Changing a two-helix minibinder against a CdiI immunity protein domain, one trial at a time

The target is a CdiI immunity protein domain-containing protein from Actinomycetes; the sequence used may be only one domain of it: MHTQITYLASSYFHQDYDLEADSPLGVVELFRESEEPATAQALAAEITTLLASPDATEDRLAEIWLDEAQAAYDPRRDGVSVRDWLSQVAGALS
The starting design is a minibinder of 85 residues: SEEEEEEKRERLEIRKKIIERLLDRLEKNIDKVPKDEKQDYVLRYAYRVLKLILEGMDEADPEEYKELITDYLELKKIVDEVAAQ

Backbone model:
């Protein structure tokens, strides 16, 4: 269970995520502004650990973000791999 | 074990936070949805929220049951309001 990734995906990238902000990274900034610093740090650490895993194939990352975490935003529709998207999220939280 | 109990508690806490935020967003955004689309819109949220509630009930203690039931009743109120339109 990827707890913090699931919270971001399910709670912020819900079916109306485009009403939260002007861009996907804008939604991440809203998360950073709205949540405790410890929560943002935990999310960034969880992403960093996940991306360092030898099992973190693009297919596995898409399964985690879209299927397990139930995000309504699919970065691949913007030409961004799920790996690159998660890296952008971790970068925005640092 | 203590680790299993802590992991269960964390899962339940995150589930509650997700449910509460989704209900808050549904409640705040529903008036922006065209009238002829509101029922489908609410049903898609209800599917996700109910799934989360049911998963929480498998792990809940008595105090958490009350919170989950409260969340269910809030969802039902929104569904009923849309159906009355």
């Amino acid at each position: 269970m990827h707890t913090q990734i699931t919270y971001l995906a399910s709670s912020y990238f819900h079916q109306d995520y485009d009403l939260e902000a002007d861009s996907p990274l804008g939604v991440v900034e809203l998360f950073r502004e709205s949540e405790e610093p410890a929560t943002a740090q935990a999310l960034a650490a969880e992403i960093t650990t996940l991306l360092a895993s030898p099992d973190a194939t693009e297919d596995r990352l898409a399964e985690i973000w879209l299927d397990e975490a139930q995000a309504a935003y699919d970065p691949r529709r913007d030409g961004v791999s799920v790996r690159d998207w998660l890296s952008q999220v971790a970068g925005a939280l640092s | 074990s203590e680790e299993e109990e802590e992991e269960k508690r964390e899962r339940l806490e995150i589930r509650k936070k997700i449910i509460e935020r989704l209900l808050d967003r549904l409640e705040k955004n529903i008036d922006k949805v065209p009238k002829d689309e509101k029922q489908d819109y609410v049903l898609r949220y209800a599917y996700r929220v109910l799934k989360l509630i049911l998963e929480g009930m498998d792990e809940a203690d008595p105090e958490e049951y009350k919170e989950l039931i409260t969340d269910y009743l809030e969802l039902k109120k929104i569904v009923d309001e849309v159906a009355a339109q």

CdiI proteins are best known for protecting bacteria from toxins that neighboring cells deliver by contact. Every structure and every outcome below was computed, not measured, and the predicted effects on binding may be wrong.

The site on the target has three parts. One helix offers T3, Q4, T6, Y7, S10, S11 and Y12, a mixture of small polar residues and two aromatic rings. A loop follows with H14, Q15 and the acidic D16. Beyond it, L19 and E20 set a greasy side chain beside a negative one. M1 and Q70 lie at the edges.

Helix 1 of the starting binder covered most of this surface. Its I14, K17 and I18 lay along the target's first helix, R21 and R25 both formed salt bridges with target E20, L22 packed against H14, and N29 reached D16 and L19. Helix 2 added Y41, Y45 and R48, which met the loop, S10 and Q70. Each trial below changed the running best, which at first was this starting design.

Trial 1 combined two mutations, R25→F/Y41→F. R25 packed on target H14 and E20 and formed a salt bridge with E20. Y41 packed on D16 and hydrogen-bonded to it, while its backbone hydrogen-bonded to Q15. The pair brought a large predicted loss, and the starting design remained the running best. The variant had no reliable modelled pose, so its new contacts are unknown. Both mutations removed polar groups that had partners, but this trial cannot say which one did the harm.

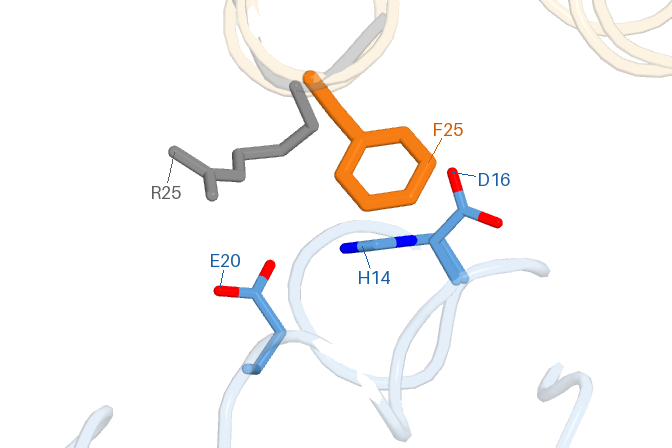
R25→F, with the new side chain in orange, the old one in gray and target residues H14, D16 and E20 in blue, the variant laid onto the earlier design's pose. The close-ups each come from a single predicted structure, whose polar contacts are dashed; a bond that most other predictions lack is treated as absent in the text.

Trial 2 took the same arginine alone, as R25→L, giving up its positive charge for a medium-sized greasy side chain. The predicted rank hardly moved, and the running best was unchanged. L25 still packed on target H14 but no longer engaged E20, and Y45 lost its hydrogen bond to H14. R21 also paired with E20 in the running best, which may be why losing one of two salt bridges cost little.

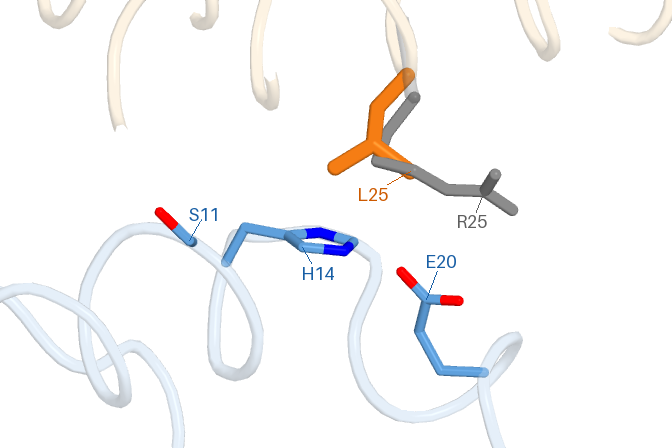
R25→L beside target residues S11, H14 and E20.

Trial 3 moved to helix 2 with R44→H. In the running best, R44 made only slight contact with target Q15. The mutation left the predicted ranking about level, so it was not carried forward. H44 packed more fully on Q15, but that modest contact was apparently too little to matter.

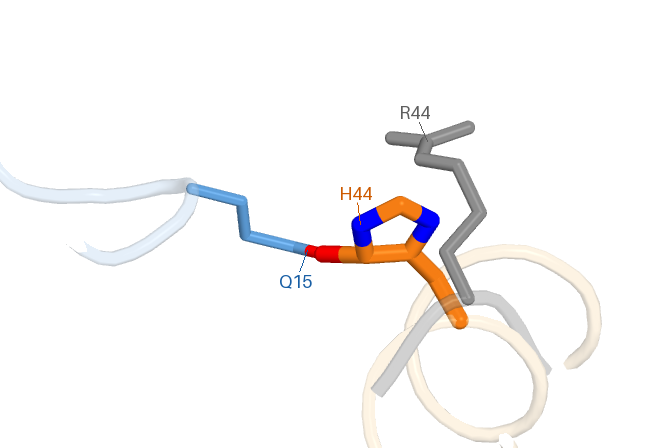
R44→H beside target residue Q15.

Trial 4 tested R21→K, which kept the positive charge. R21 packed on target S11 and Y12, hydrogen-bonded to the backbone of S11 and formed a salt bridge with E20. The variant ranked lower, and the running best stood. K21 packed on Y7, S11 and Y12, hydrogen-bonded to Y12 and paired with a different acid, target E35. Since the charge was kept, the predicted loss more likely reflects the bonds to S11 and E20 that the lysine did not reproduce.

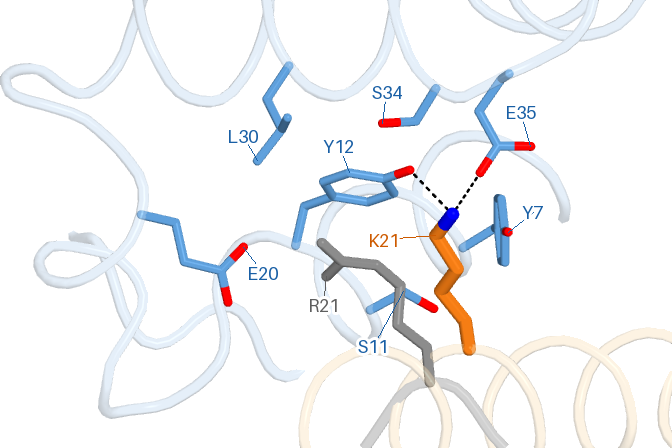
R21→K beside target residues Y7, S11, Y12, E20, L30, S34 and E35.

Trial 5 replaced a greasy residue with a polar one, L22→Q. L22 sat in the middle of helix 1 and packed on target H14. The modelled interaction got weaker, and L22 stayed. No dependable pose was available for Q22. A plausible reason is that glutamine's polar end suits this packed spot less well than leucine does.

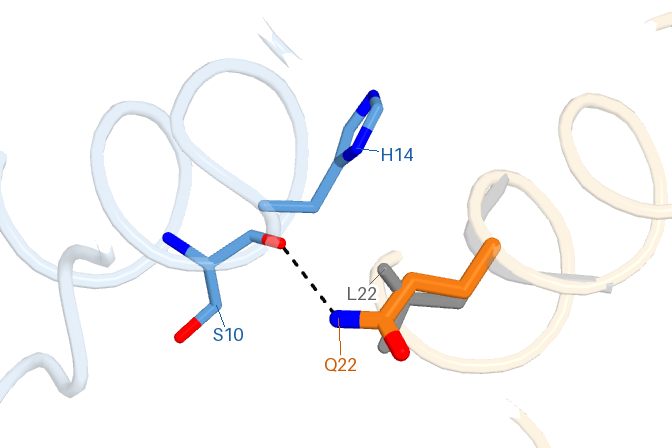
L22→Q beside target residues S10 and H14.

Trial 6 shortened a side chain, N29→S. N29, near the end of helix 1, hydrogen-bonded to target D16 and packed on L19. The result was a predicted loss, and the running best did not change. The model gave no trustworthy contacts for S29. Serine can still hydrogen-bond, but it is smaller, so it may have failed to span the same distance.

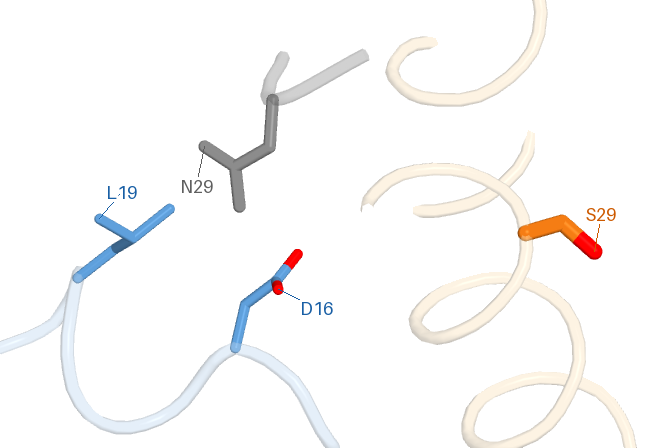
N29→S beside target residues D16 and L19, the variant laid onto the earlier design's pose.

Trial 7 made K32→L, at the far end of helix 1, where the lysine only grazed target L19. On paper, a greasy side chain beside a leucine looks reasonable. The variant nevertheless ranked lower and was set aside. Its pose was too uncertain to read, and the slight contact K32 had made does not explain the loss.

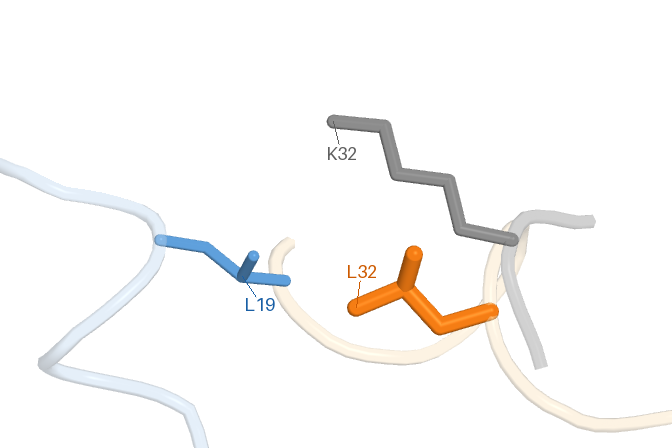
K32→L beside target residue L19, the variant laid onto the earlier design's pose.

Trial 8 returned to position 41 with Y41→R, placing a positive charge near target D16. The tyrosine there packed on D16 and hydrogen-bonded to it, with a backbone hydrogen bond to Q15. The predicted loss was large, and Y41 was kept. The variant's pose was unreliable. Opposite charges should attract, so charge alone does not account for this result, and the contacts offer no better answer.

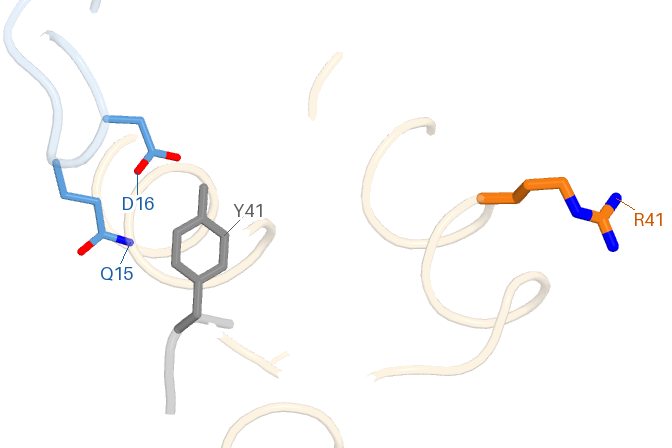
Y41→R beside target residues Q15 and D16, the variant laid onto the earlier design's pose.

Trial 9 paired K17→Y/Y45→L. K17 packed on target Y7 from helix 1; Y45, on helix 2, hydrogen-bonded to H14 and packed on Q15. Together the mutations ranked far lower, leaving the running best in place. No confident model showed what replaced the old contacts. Leucine cannot make the hydrogen bond that Y45 made through its side chain, which may have contributed, but the two effects were never separated.

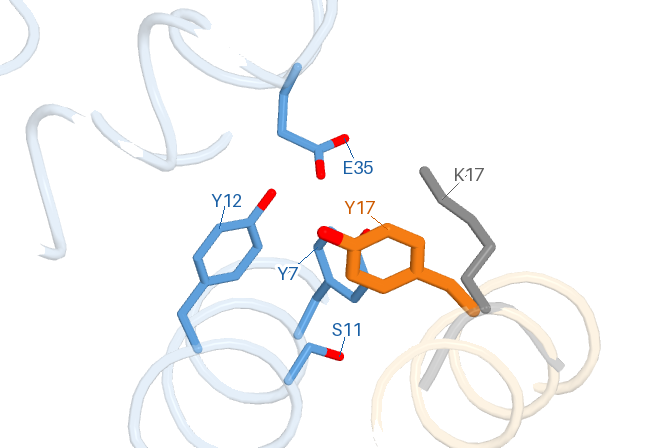
K17→Y beside target residues Y7, S11, Y12 and E35, the variant laid onto the earlier design's pose.

Trial 10 put a proline into helix 1, R21→P. This removed the arginine that packed on S11 and Y12, bonded to the backbone of S11 and paired with E20. Even so, the ranking was about the same, and R21 was retained. The binder adopted a different pose, in which P21 lay only lightly against target H14, Q15 and D16. Because the whole arrangement changed, the result does not show that R21 was dispensable in the original pose, and the contacts do not explain the tie.

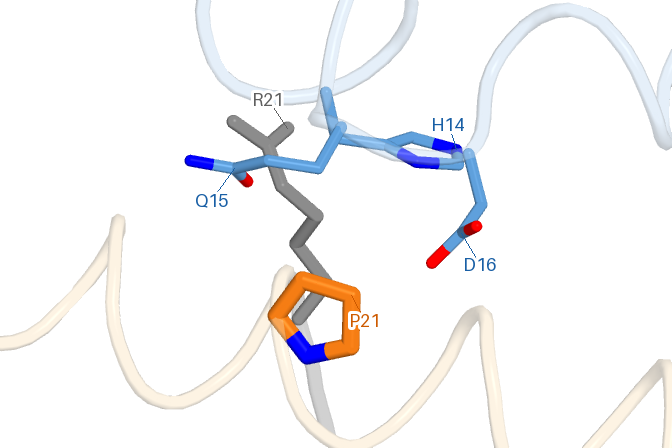
R21→P beside target residues H14, Q15 and D16, the old binder laid onto the new pose.

Trial 11 placed a negative charge at position 41, Y41→E, again replacing the tyrosine that met target Q15 and D16. It ranked far lower, and the running best held. The pose could not be trusted, but glutamate near the acidic D16 would be expected to suffer repulsion.

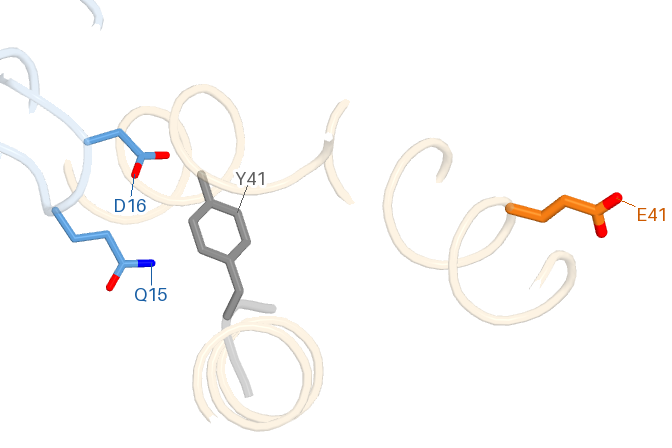
Y41→E beside target residues Q15 and D16, the variant laid onto the earlier design's pose.

Trial 12 tried an uncharged, greasy side chain at the same place, Y41→L. The tyrosine's hydrogen bond to D16, its packing there and its backbone bond to Q15 were all at stake. This time there was a predicted gain, and Y41→L became part of the running best. L41 kept the packing on D16 without either hydrogen bond. Elsewhere, I18 now packed on S11, N29 hydrogen-bonded to E20, and K32 hydrogen-bonded to the backbone of L19, while R25 no longer packed on H14. These contacts away from position 41 may account for the gain better than the leucine's own.

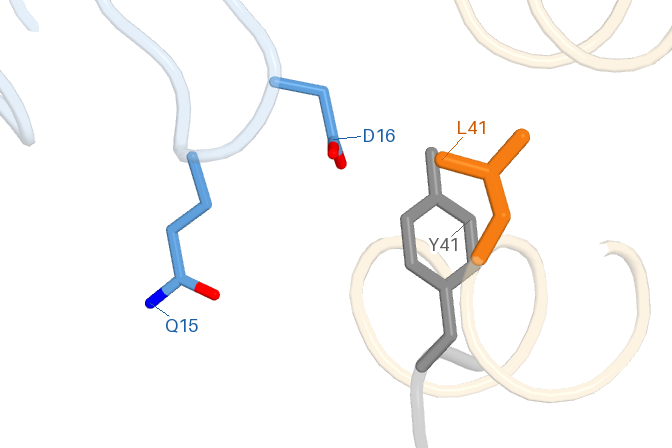
Y41→L beside target residues Q15 and D16.

Trial 13 joined N29→D/K32→A. In the new running best, N29 packed on target L19 and hydrogen-bonded to E20, and K32 hydrogen-bonded to the backbone of L19. The predicted loss was large, so neither mutation was kept. The pose shifted, both new side chains lost touch with the target, L41 came off D16, and Y45 lost its bond to H14. An aspartate near E20 brings like charges together, and alanine cannot replace the lysine's hydrogen bond; either could have contributed.

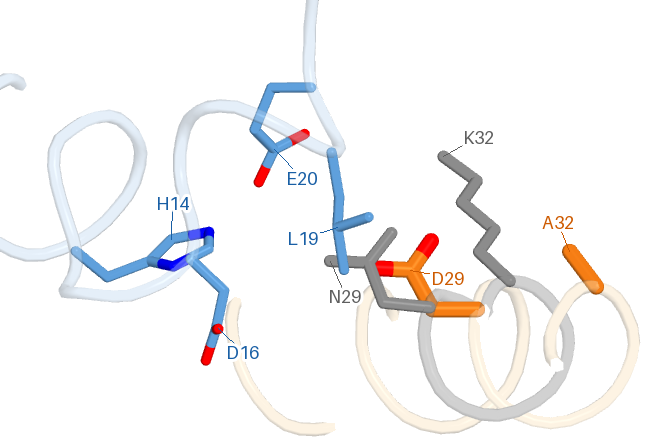
N29→D/K32→A beside target residues H14, D16, L19 and E20.

Trial 14 combined two conservative mutations on helix 1, I14→L/K17→R. I14 packed on target T3, and K17 packed on Y7. The pair ranked higher, and both mutations joined Y41→L in the running best. L14 now packed on T3, T6 and Y7, while R17 held its place on Y7. L22 also gained packing on S11, though I18 lost its contact with T6. The broader packing of L14 is a likely contributor, but the pair was not split, so the gain belongs to both together.

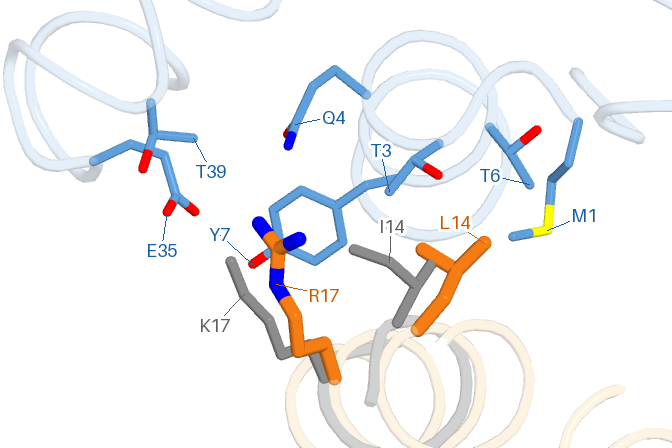
I14→L/K17→R beside target residues M1, T3, Q4, T6, Y7, E35 and T39.

Trial 15 was E59→D, on helix 2, at a residue with no lasting contact with the target. The ranking was essentially unchanged, and E59 stayed. D59 made no contact either, and both side chains are negative, so a neutral result is unsurprising. The model did lose the R21 salt bridge to E20 and the Y45 bond to H14, with no clear effect on rank.

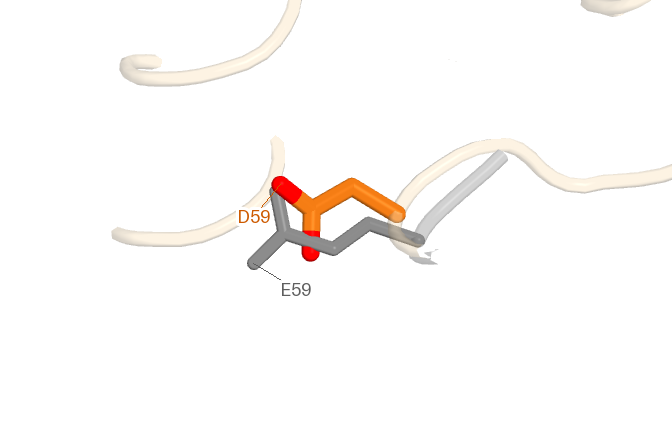
E59→D, where no target residue is close enough to be drawn.

Trial 16 paired E10→G/R17→V. E10 made only a light contact with target M1, and R17 packed on Y7. The predicted interaction was about as strong as before, so the running best was kept. G10 touched nothing, while V17 still packed on Y7. Elsewhere R21 lost its salt bridge with E20, and R25 lost its packing there. The preserved packing on Y7 may explain why removing the charge at position 17 cost so little.

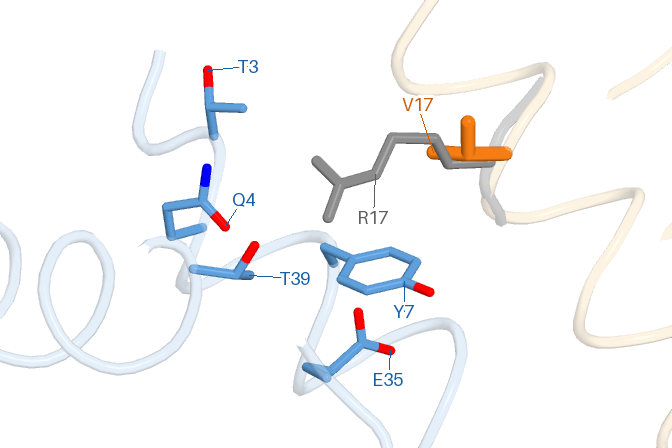
R17→V beside target residues T3, Q4, Y7, E35 and T39.

Trial 17 made R44→K, exchanging one positive residue for another. By this stage R44 formed a salt bridge with target D16, a contact absent from the starting design. The variant ranked far lower, and R44 remained. K44 made no lasting contact with the target. Losing the salt bridge fits the predicted loss, but as lysine carries the same charge, charge alone cannot explain why it failed to take over.

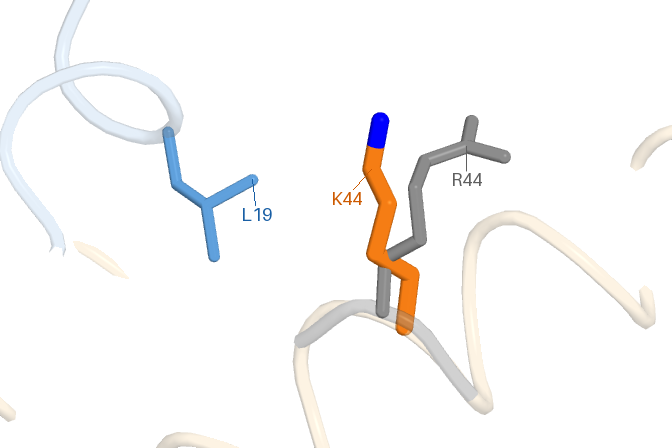
R44→K beside target residue L19, the old binder laid onto the new pose.

Trial 18 exchanged one greasy side chain for another, L22→M. L22 packed on target S11 and H14. The predicted rank was about the same, and the leucine was kept. M22 touched S10, S11 and H14 only lightly. K32 and L41 gained packing on L19, while R21 lost both its bond to the backbone of S11 and its salt bridge with E20. These gains and losses may have roughly balanced.

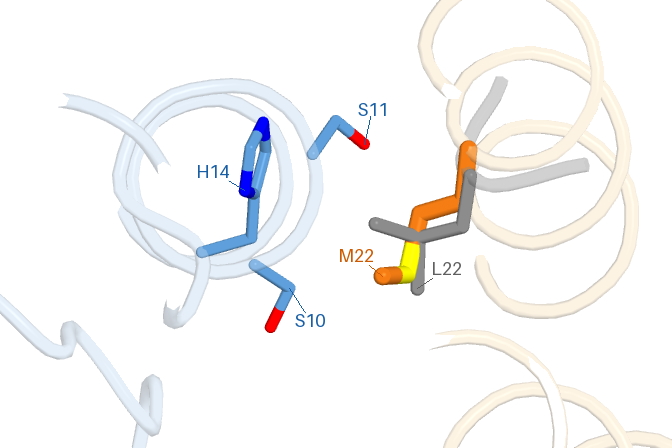
L22→M beside target residues S10, S11 and H14.

Trial 19 brought back R25→F, this time alone and on the current running best. R25 packed on target E20 and formed a salt bridge with it. The result was a predicted gain, and the mutation was carried forward. F25 packed on H14, L19 and E20. R17 gained a hydrogen bond to Q4, R21 packed on Y7, and Y45 hydrogen-bonded to the backbone of Q15. In exchange, N29 lost its contacts with L19 and E20, and R48 its packing on Q70. The large aromatic ring probably gained more from packing across H14 and L19 than the lost salt bridge had supplied.

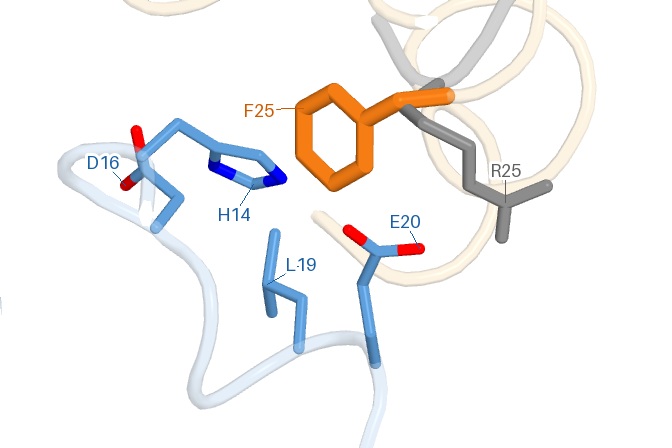
R25→F beside target residues H14, D16, L19 and E20.

The overall best was therefore the design from trial 19, which carries I14→L, K17→R, R25→F and Y41→L. It ranked far higher than the starting design, and its modelled interface was a confident one.

The final sequence is: SEEEEEEKRERLELRKRIIERLLDFLEKNIDKVPKDEKQDLVLRYAYRVLKLILEGMDEADPEEYKELITDYLELKKIVDEVAAQ

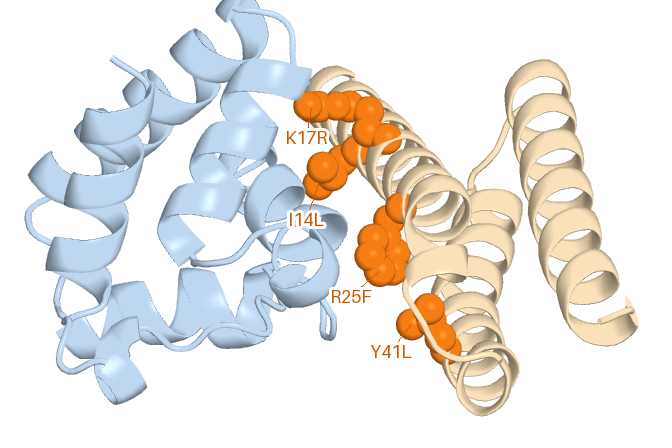
The whole final complex, with the target in pale blue, the binder in pale orange and the side chains that differ from the start as orange spheres.

What this target wants, as far as the predictions go, is a greasy strip on helix 1 framed by well-placed polar contacts. Along the target's first helix, they favor leucine at 14 and arginine at 17, though these were gained together, and valine at 17 was tolerated alongside E10→G. I18 packs on Y7, S10 and S11 but was never varied. Position 22 favors a greasy side chain: leucine and methionine ranked alike, while glutamine ranked lower.

Position 25 favors phenylalanine, which spans H14, L19 and E20 in the final model. That preference may depend on the rest of the design, since the same mutation was part of a losing pair in trial 1, and leucine there was merely neutral. At 21, arginine is the safer choice because it joins S11, Y12 and E20; lysine ranked lower, and the proline result came from a different pose.

Near the loop, position 41 favors leucine over tyrosine, and both charged replacements ranked far lower. Phenylalanine there was tried only in the losing pair, so it remains unresolved. R44 is worth keeping once it reaches D16, as lysine did not replace it, although histidine was neutral in the starting design. Y45 bonds to H14, Q15 and D16, and its one replacement, made together with K17→Y, ranked far lower. R48 bonds to S10 and was not tested.

At the end of helix 1, the predictions advise caution: N29→S and K32→L each ranked lower, and N29→D/K32→A fell much further. In the final model K32 still bonds to the backbone of L19, whereas N29 no longer makes a listed contact, so its present importance is uncertain. Above all, the predictions favor broad packing over H14 and L19, positive side chains that truly reach E20 and D16, and no added negative charge beside those two acids.